# Reading a nanobody interface through its mutants

The target is a ClbS/DfsB family four-helix bundle protein from a Chloroflexota bacterium.

Target sequence: MDERRMTSQEVSEAVTRERGRLMGAIRALGDRASTVRVTDEGWTAKDVLAHCIHWVGQIAWGMGARMEQPAWVAGVEGRPSADDWNARVVEHYRLASLEQVIKDFDRAADALAQETRARSDEQINATDAIPWGGNRPLWQQIGAETFDHWPEHTAAIEQAAARDR

Starting nanobody, numbered sequentially along its chain rather than by an antibody scheme: EVQLVESGGGTVQPGGSLRLSCEVSGTNIRISNLGWDRQAPGKQRELVATILYLGETRYADSVKGRFAISRDKDKNTVYLEMNNLKPEDTAVYYCDVVYPDIDIGIFLRSWGQGTQVTVSS

Structure prediction before any mutation:
Amino acid sequence: MDERRMTSQEVSEAVTRERGRLMGAIRALGDRASTVRVTDEGWTAKDVLAHCIHWVGQIAWGMGARMEQPAWVAGVEGRPSADDWNARVVEHYRLASLEQVIKDFDRAADALAQETRARSDEQINATDAIPWGGNRPLWQQIGAETFDHWPEHTAAIEQAAARDR
Amino acid sequence: EVQLVESGGGTVQPGGSLRLSCEVSGTNIRISNLGWDRQAPGKQRELVATILYLGETRYADSVKGRFAISRDKDKNTVYLEMNNLKPEDTAVYYCDVVYPDIDIGIFLRSWGQGTQVTVSS
């Protein structure tokens, strides 16, 4: 069995590093974060950050964070796909300022960071920490929403910023 | 639909004990994070205790050593043992569950209606 492992400190450092890079790219755009298109679907950098709020928050709740349930999750009928969830959170923030999106992203990311730091090395490598995680270690599930996901967003934002000059 | 029904609240004298129960239906607590919050009149709701589905427990500093959270996974029930109760513990106590919807891969949160605990002489 291939048991690749990370320490809790390594996971925390990776999350912190990639958060800094993502937020640096967002801040470099400034007001343009709400208008410059960065994905094929036509999302702005603000939209990209908004969808991260949902998925980062979801991992944090699964790890035990005690944040309020987001408005876009409450009262849902049917069985939304991942794309449907992304559309819901992006729509929720459509008229919100970039500052509000950053504030809410920071809240979710801080909660995840706190939960990550609270884990021992054994806990961060446990394969049953998230019920729907497919027997992958917790650090891989954290990474999937953060340090293995955000770098593509950071790169897309930086490329879009260069083109929009 | 997830429902939570609290019981076991009441009035006790300082130093007394109570055991709160919360029966959960509509989800399996084996895969859920469970907790108790409380809200005193005119105060914000505050965390009291949490038990994560793998068994880790967490407590507010104000209740450590006096309160114990536990669960019976077969009865789908979470408990709060409250000992050495003080007037400051007077509040409505709410249980809550953070549970997965495995089919869509998200967590949802539901609350009970609350049960009153009053500590007075």

However plausible they look, all structures and binding effects here are computed predictions, not measurements.

## Ile106 to Gly

The binder's Ile106, in CDR3, rests against the target's helical residues Gln58 and Trp85. What happens when it becomes glycine?

Predicted affinity falls sharply, and the mutant cannot be placed reliably on the target. Glycine probably leaves a gap and loosens the loop. The starting design remains the running best.

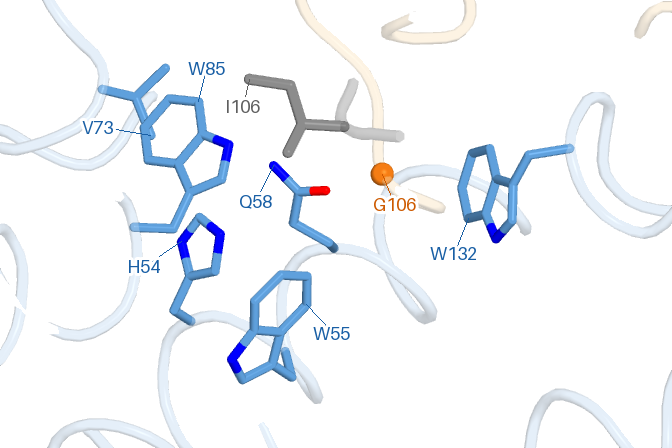
Ile106 to Gly near target Gln58 and Trp85, with the old side chain gray, the new residue orange and the target's residues blue. In every panel, a dashed line is a polar contact in that particular model; some don't hold up in repeat predictions, and the text doesn't count them.

## Ile106 to Leu

Leucine matches isoleucine in size but branches farther from the backbone. How does it fare beside target Gln58 and Trp85?

The mutant scores below the running best, so Ile106 stays. Its placement is again uncertain, leaving no contacts to interpret, though shape may matter as well as hydrophobicity.

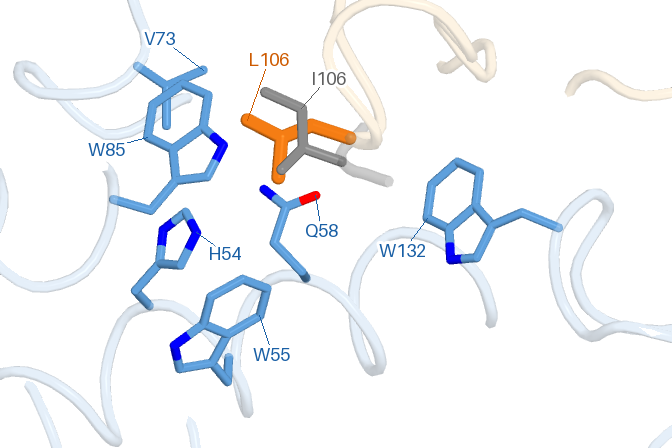
Ile106 to Leu beside target Gln58, Val73 and Trp85.

## Ile104 to Lys

Ile104, also in CDR3, touches the target's Arg79, Pro80 and Trp85. What does a long, charged lysine do here?

Predicted affinity rises, giving a new running best. Lys104 lies along target Val76, Pro80 and Trp85, and its backbone hydrogen-bonds to Trp85. Binder Ile106 also reaches target Val73. Lysine's flexible stem probably preserves nonpolar contact while letting the loop settle.

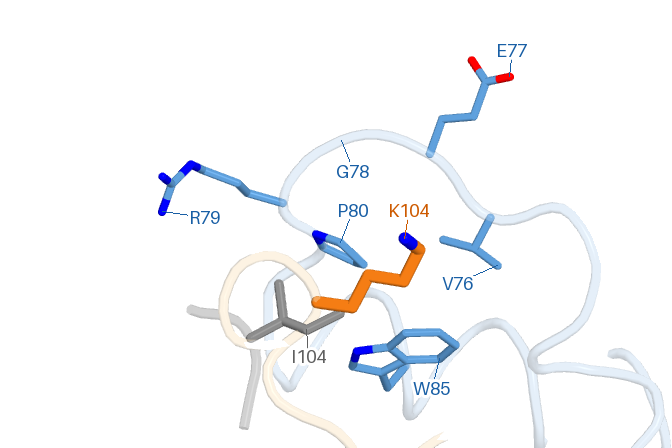
Ile104 to Lys among target Val76, Arg79, Pro80 and Trp85.

## Ile106 to Leu, alongside Lys104

Ile106 now meets target Gln58, Val73 and Trp85. How does leucine compare in this setting?

It is predicted to bind worse and is dropped. Leu106 keeps Gln58 and Trp85 but misses Val73, and binder Phe107 loses target Trp132. Isoleucine's branching seems to fit this spot more closely.

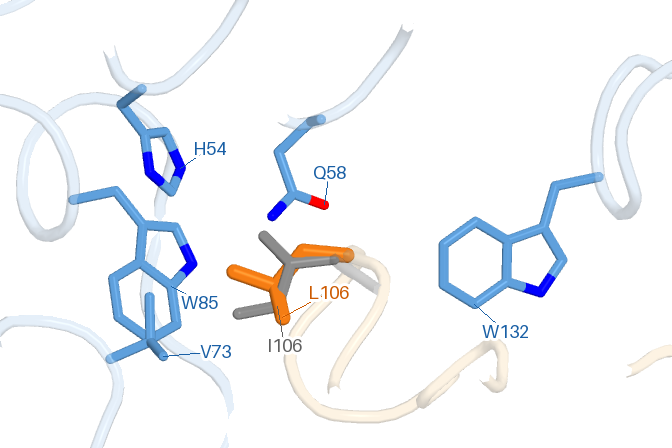
Ile106 to Leu with target Gln58, Val73, Trp85 and Trp132.

## Arg58 to Leu

The binder's Arg58, in CDR2, forms a salt bridge with target Glu115 but sits near the like-charged Arg119. What is the net effect of an uncharged leucine?

Predicted affinity decreases, so Arg58 stays. Leu58 makes no lasting contact with the target, which suggests that the salt bridge outweighs the repulsion.

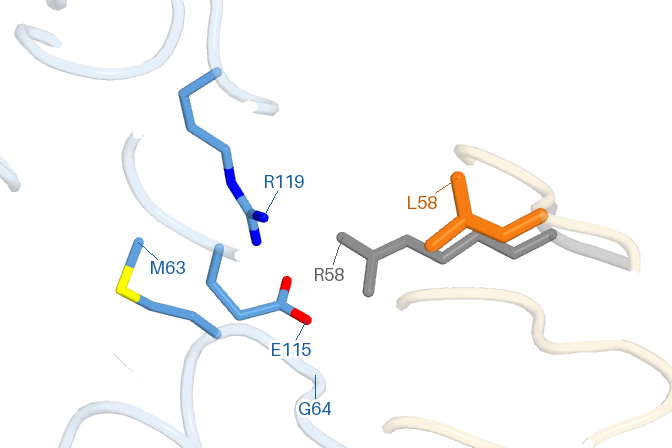
Arg58 to Leu near target Glu115 and Arg119.

## Asp96 to Asn and Lys104 to His

In CDR3, Asp96 forms a salt bridge with target Arg66, while Lys104 touches target Val76, Pro80 and Trp85. What follows from asparagine at 96 and histidine at 104?

Predicted affinity is lower, and neither change is kept. Asn96 loses Arg66. His104 leaves Val76 and Trp85 for the target's Arg79–Ser81 stretch, hydrogen-bonding to its backbone. Either change could be responsible.

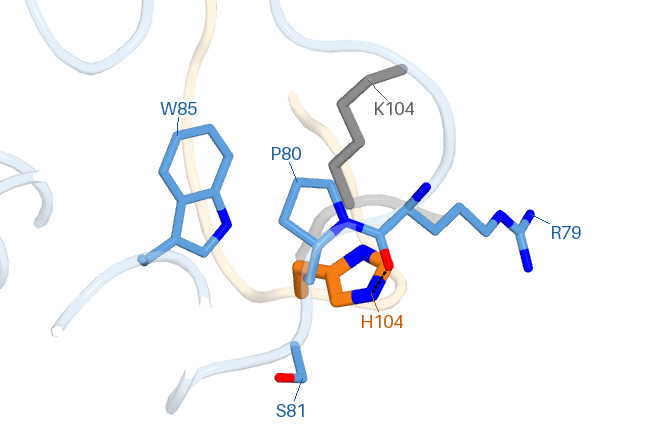
Lys104 to His near target Arg79, Pro80 and Ser81, with the old binder overlaid on the new pose.

## Arg109 to Leu

CDR3's Arg109 touches target Trp61, hydrogen-bonds to the backbone of Met67 and lies near the positive Arg66. Its own backbone bonds to target Gln69. How does leucine compare?

Predicted affinity is about the same, and the running best stands. Leu109 retains the Trp61 and Gln69 contacts. Relief from repulsion may offset the lost Met67 bond.

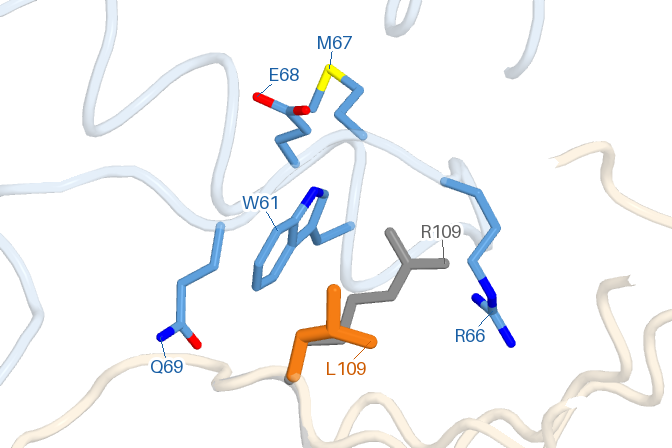
Arg109 to Leu beside target Trp61, Arg66, Met67 and Gln69.

## Lys104 to Thr and Ile106 to Val

Lys104 and Ile106 share target Trp85 and reach Val76 and Val73, respectively. What if they shorten to threonine and valine?

The mutant scores below the running best and is set aside. Thr104 touches only Trp85, while Val106 gains target Trp55 but loses Val73. Reduced reach is a plausible cause, though the two effects cannot be separated.

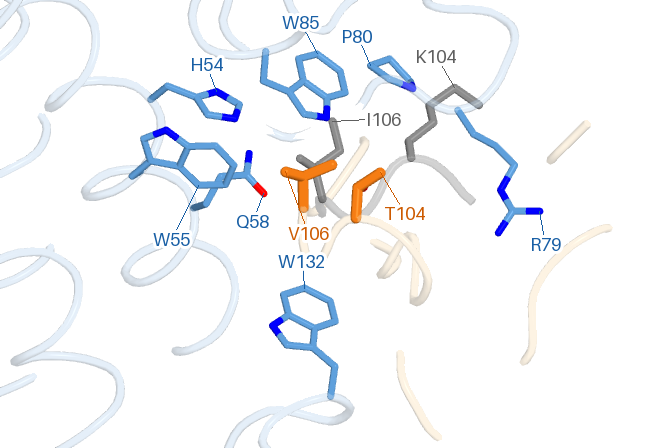
Lys104 to Thr and Ile106 to Val around target Trp55, Gln58, Pro80 and Trp85.

## Asn33 to Gln

Asn33, in CDR1, hydrogen-bonds to the target backbone at Trp61 and Gly62. What does the extra carbon of glutamine do?

Predicted affinity falls, so Asn33 stays. Gln33 bonds to Gly62 and Gly64 instead, and binder Pro100 loses target Pro131. The shorter amide probably suits the spacing at this helix end.

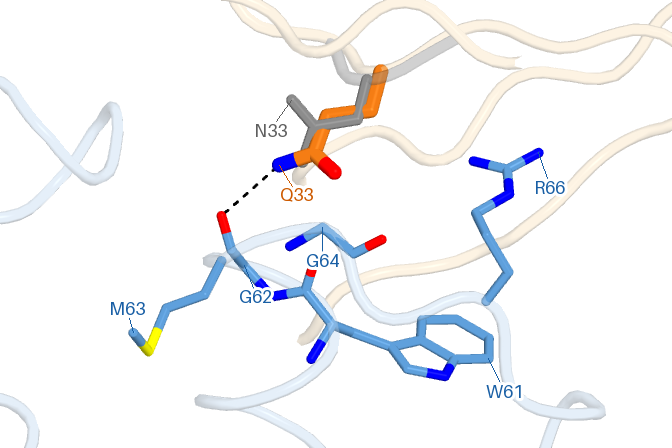
Asn33 to Gln by target Trp61, Gly62 and Gly64.

## Pro100 to Tyr and Arg109 to Gln

CDR3's Pro100 sits against target Pro131 and Trp132, while Arg109 contacts target Trp61, Met67 and Gln69, close to Arg66. How do tyrosine at 100 and glutamine at 109 fare?

Predicted affinity increases, and both enter the running best. Tyr100 lies against Trp132, which binder Ile31 now touches too. Gln109 keeps Trp61 and the Gln69 bond without placing a positive charge near Arg66. Aromatic contact and reduced repulsion may each contribute.

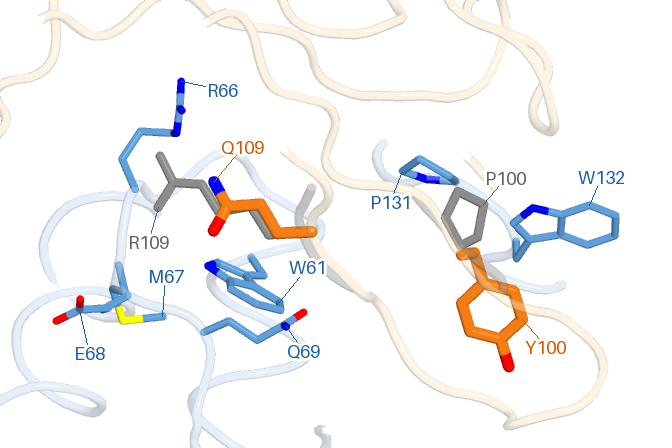
Pro100 to Tyr and Arg109 to Gln with target Trp61, Arg66, Gln69 and Trp132.

## Val98 to His and Gln109 to His

Val98 and Gln109, both in CDR3, touch target Trp61. What happens with histidine at both positions?

The mutant is predicted to bind much worse and is discarded. His98 turns to target Arg66 and His109 to Gln69, so neither touches Trp61. Uncovering that large aromatic surface is a likely cost, though neither change can be singled out.

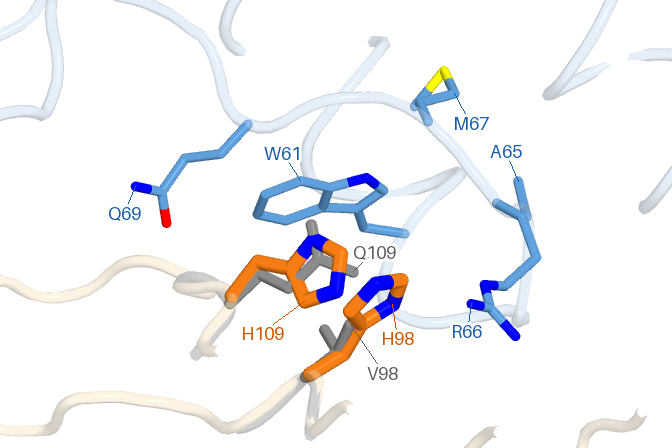
Val98 to His and Gln109 to His around target Trp61, Arg66 and Gln69.

## Leu52 to Thr and Tyr53 to Arg

In CDR2, Leu52 covers target Gly64, and Tyr53 lies along the target's Asp128–Pro131 loop, hydrogen-bonding to its backbone. What do threonine at 52 and arginine at 53 bring?

Predicted affinity is far lower, so the running best holds. Thr52 only grazes the target, Arg53 loses Ile130, and binder Arg58 loses its bond to Gly64. A new salt bridge from binder Glu56 to target Arg119 apparently cannot make up for the poorer fit.

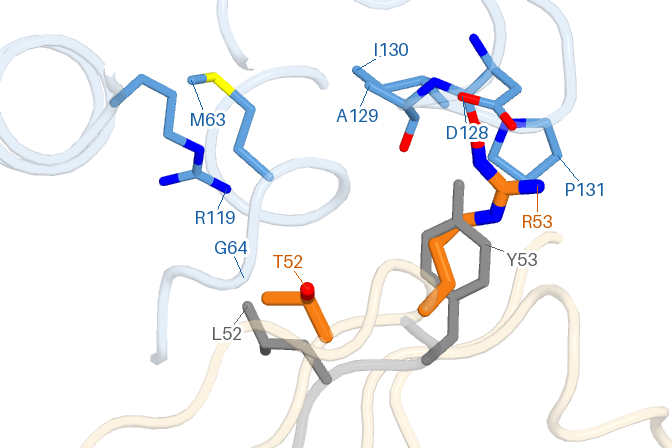
Leu52 to Thr and Tyr53 to Arg near target Gly64, Arg119, Ile130 and Pro131.

## Asp96 to Trp

Asp96 still forms its salt bridge with target Arg66. What comes of a bulky, uncharged tryptophan?

The mutant scores above the running best and replaces it. Trp96 merely brushes Arg66, and binder Asn33 loses its bond to target Trp61, so the contacts do not explain the gain. This salt bridge appears dispensable.

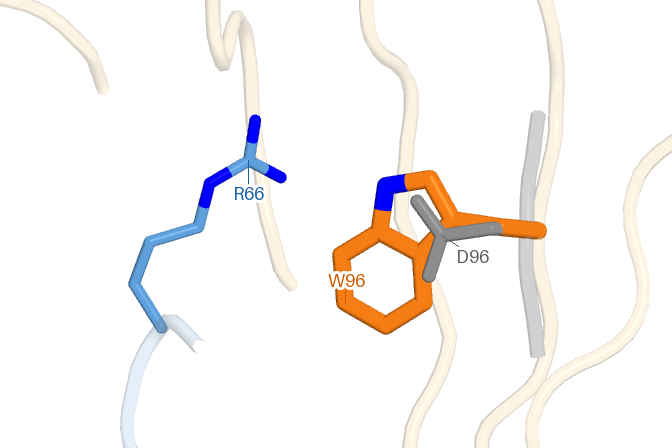
Asp96 to Trp beside target Arg66.

## Leu54 to Thr and Leu108 to Asp

CDR2's Leu54 only skims target Asp128 and Ala129, while CDR3's Leu108 touches target Val73. How do polar threonine and aspartate compare?

Predicted affinity is higher, and both are carried forward. Asp108 hydrogen-bonds to target Gln69, as binder Gln109 gives up its own bond there. Thr54 stays peripheral, near target Arg119 and Gln123. Binder Ile31 gains target Ala129 and Ile130, and Asn33 recovers its Trp61 bond. The benefit may come from either change or from this wider resettling.

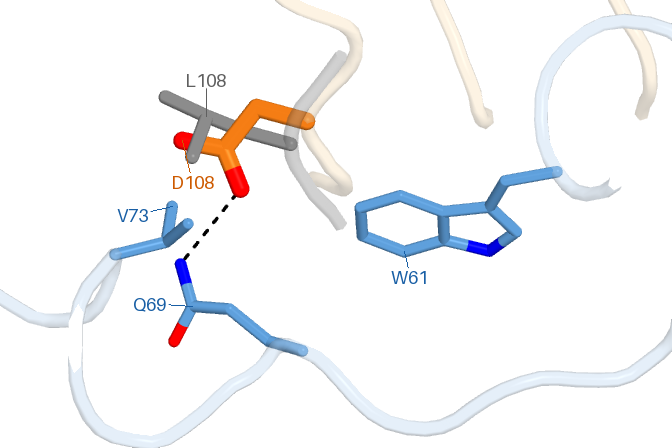
Leu108 to Asp with target Trp61, Gln69 and Val73.

## Lys104 to Phe

Lys104 now hydrogen-bonds to the backbone of target Val76, touches Pro80 and bonds through its own backbone to Trp85. What does phenylalanine do here?

Predicted affinity falls steeply, and no reliable binding arrangement emerges. A rigid ring cannot donate the bond to Val76 and may crowd the loop. Lys104 stays.

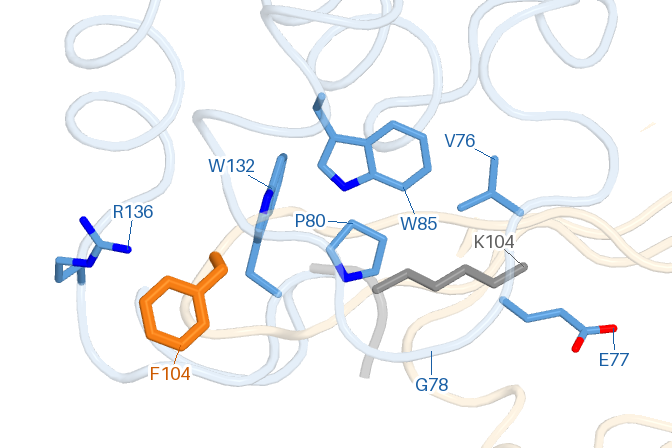
Lys104 to Phe near target Val76, Pro80 and Trp85, with the mutant overlaid on the earlier design's pose.

## Leu52 to Phe and Gln109 to Arg

Leu52 rests on target Gly64, and Gln109 on target Trp61. What if 52 becomes phenylalanine and 109 returns to arginine?

The mutant scores far below the running best and is dropped. Phe52 still covers Gly64, and Arg109 even adds a salt bridge to target Glu68. However, binder Ile31, Asn33 and Tyr53 lose target Ala129, Trp61 and Met63, respectively. The larger ring may displace its neighbours, but it is not tested alone.

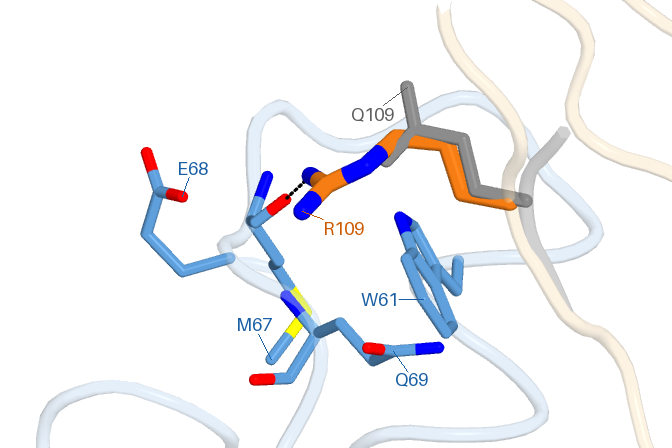
Gln109 to Arg among target Trp61, Met67 and Glu68.

## Phe107 to Tyr

CDR3's Phe107 touches target Gln58, Gly62, Pro131 and Trp132, and its backbone bonds to Gln58. What does tyrosine's added hydroxyl do?

Predicted affinity is essentially unchanged, and Phe107 is retained. Tyr107 keeps Gln58 and Gly62 but loses Pro131 and Trp132. Binder Ile31 and Tyr100 pick up Pro131, perhaps compensating.

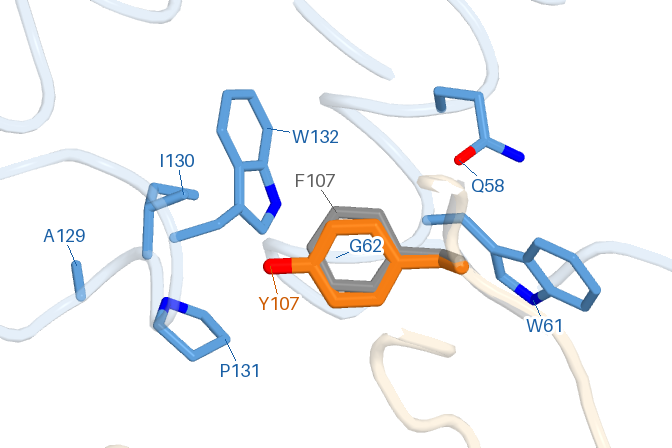
Phe107 to Tyr among target Gln58, Gly62, Pro131 and Trp132.

## Tyr100 to His

Tyr100 lies against target Trp132. How does histidine's smaller ring compare?

The mutant scores about level with the running best, which keeps Tyr100. His100 makes only glancing contact with target Pro131 and Trp132, while binder Lys104 gains contact with target Trp85. Close packing at position 100 therefore seems optional.

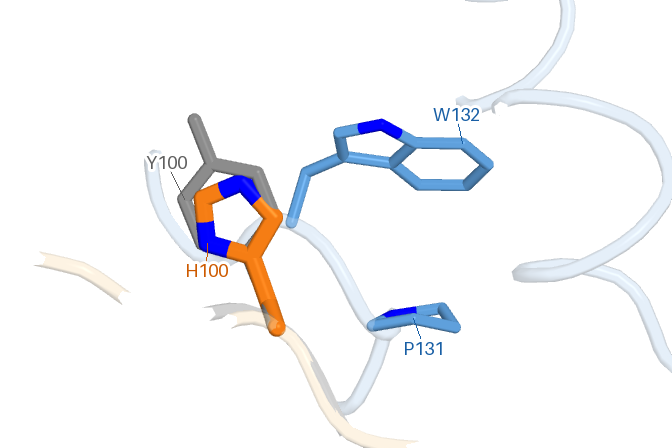
Tyr100 to His beside target Pro131 and Trp132.

## The overall best design

The best design carries Leu54 to Thr, Asp96 to Trp, Pro100 to Tyr, Ile104 to Lys, Leu108 to Asp and Arg109 to Gln. It is predicted to bind far better than the start, and its interface is modelled with confidence.

Final sequence: EVQLVESGGGTVQPGGSLRLSCEVSGTNIRISNLGWDRQAPGKQRELVATILYTGETRYADSVKGRFAISRDKDKNTVYLEMNNLKPEDTAVYYCWVVYYDIDKGIFDQSWGQGTQVTVSS

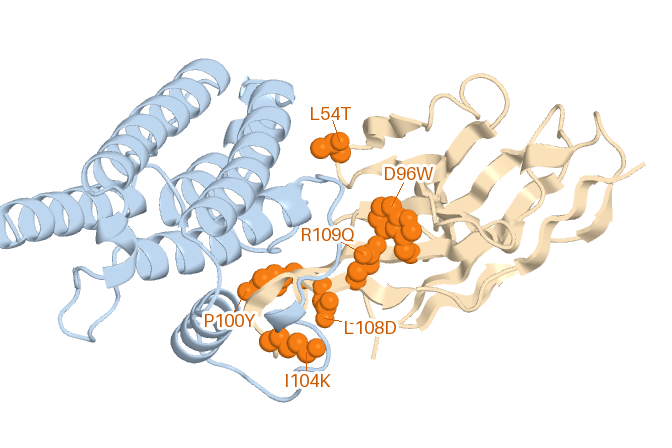
The whole final complex, with the target pale blue, the binder pale orange and side chains that differ from the start as orange spheres.

## What this target wants from a binder

In CDR3, the predictions favor a flexible lysine at 104, reaching target Val76, Pro80 and Trp85, and isoleucine at 106, fitted against target Gln58, Val73 and Trp85. Either phenylalanine or tyrosine serves at 107. They also favor covering target Trp61, as Val98 and Gln109 do. Trp96 is preferred over aspartate for unclear reasons, while Tyr100, Thr54 and Asp108 have support only as parts of pairs.

In CDR1 and CDR2, they favor the short amide of Asn33 against the target backbone, Leu52 and Tyr53 near target Gly64 and Pro131, and a positive Arg58 facing target Glu115. Framework Asp37 and Leu47 meet target Arg66 but are untested.

The predictions argue against glycine or leucine at 106, phenylalanine at 104, a longer amide at 33 and paired histidines at 98 and 109. They also discourage trading a close fit around positions 52 and 53 for an extra salt bridge.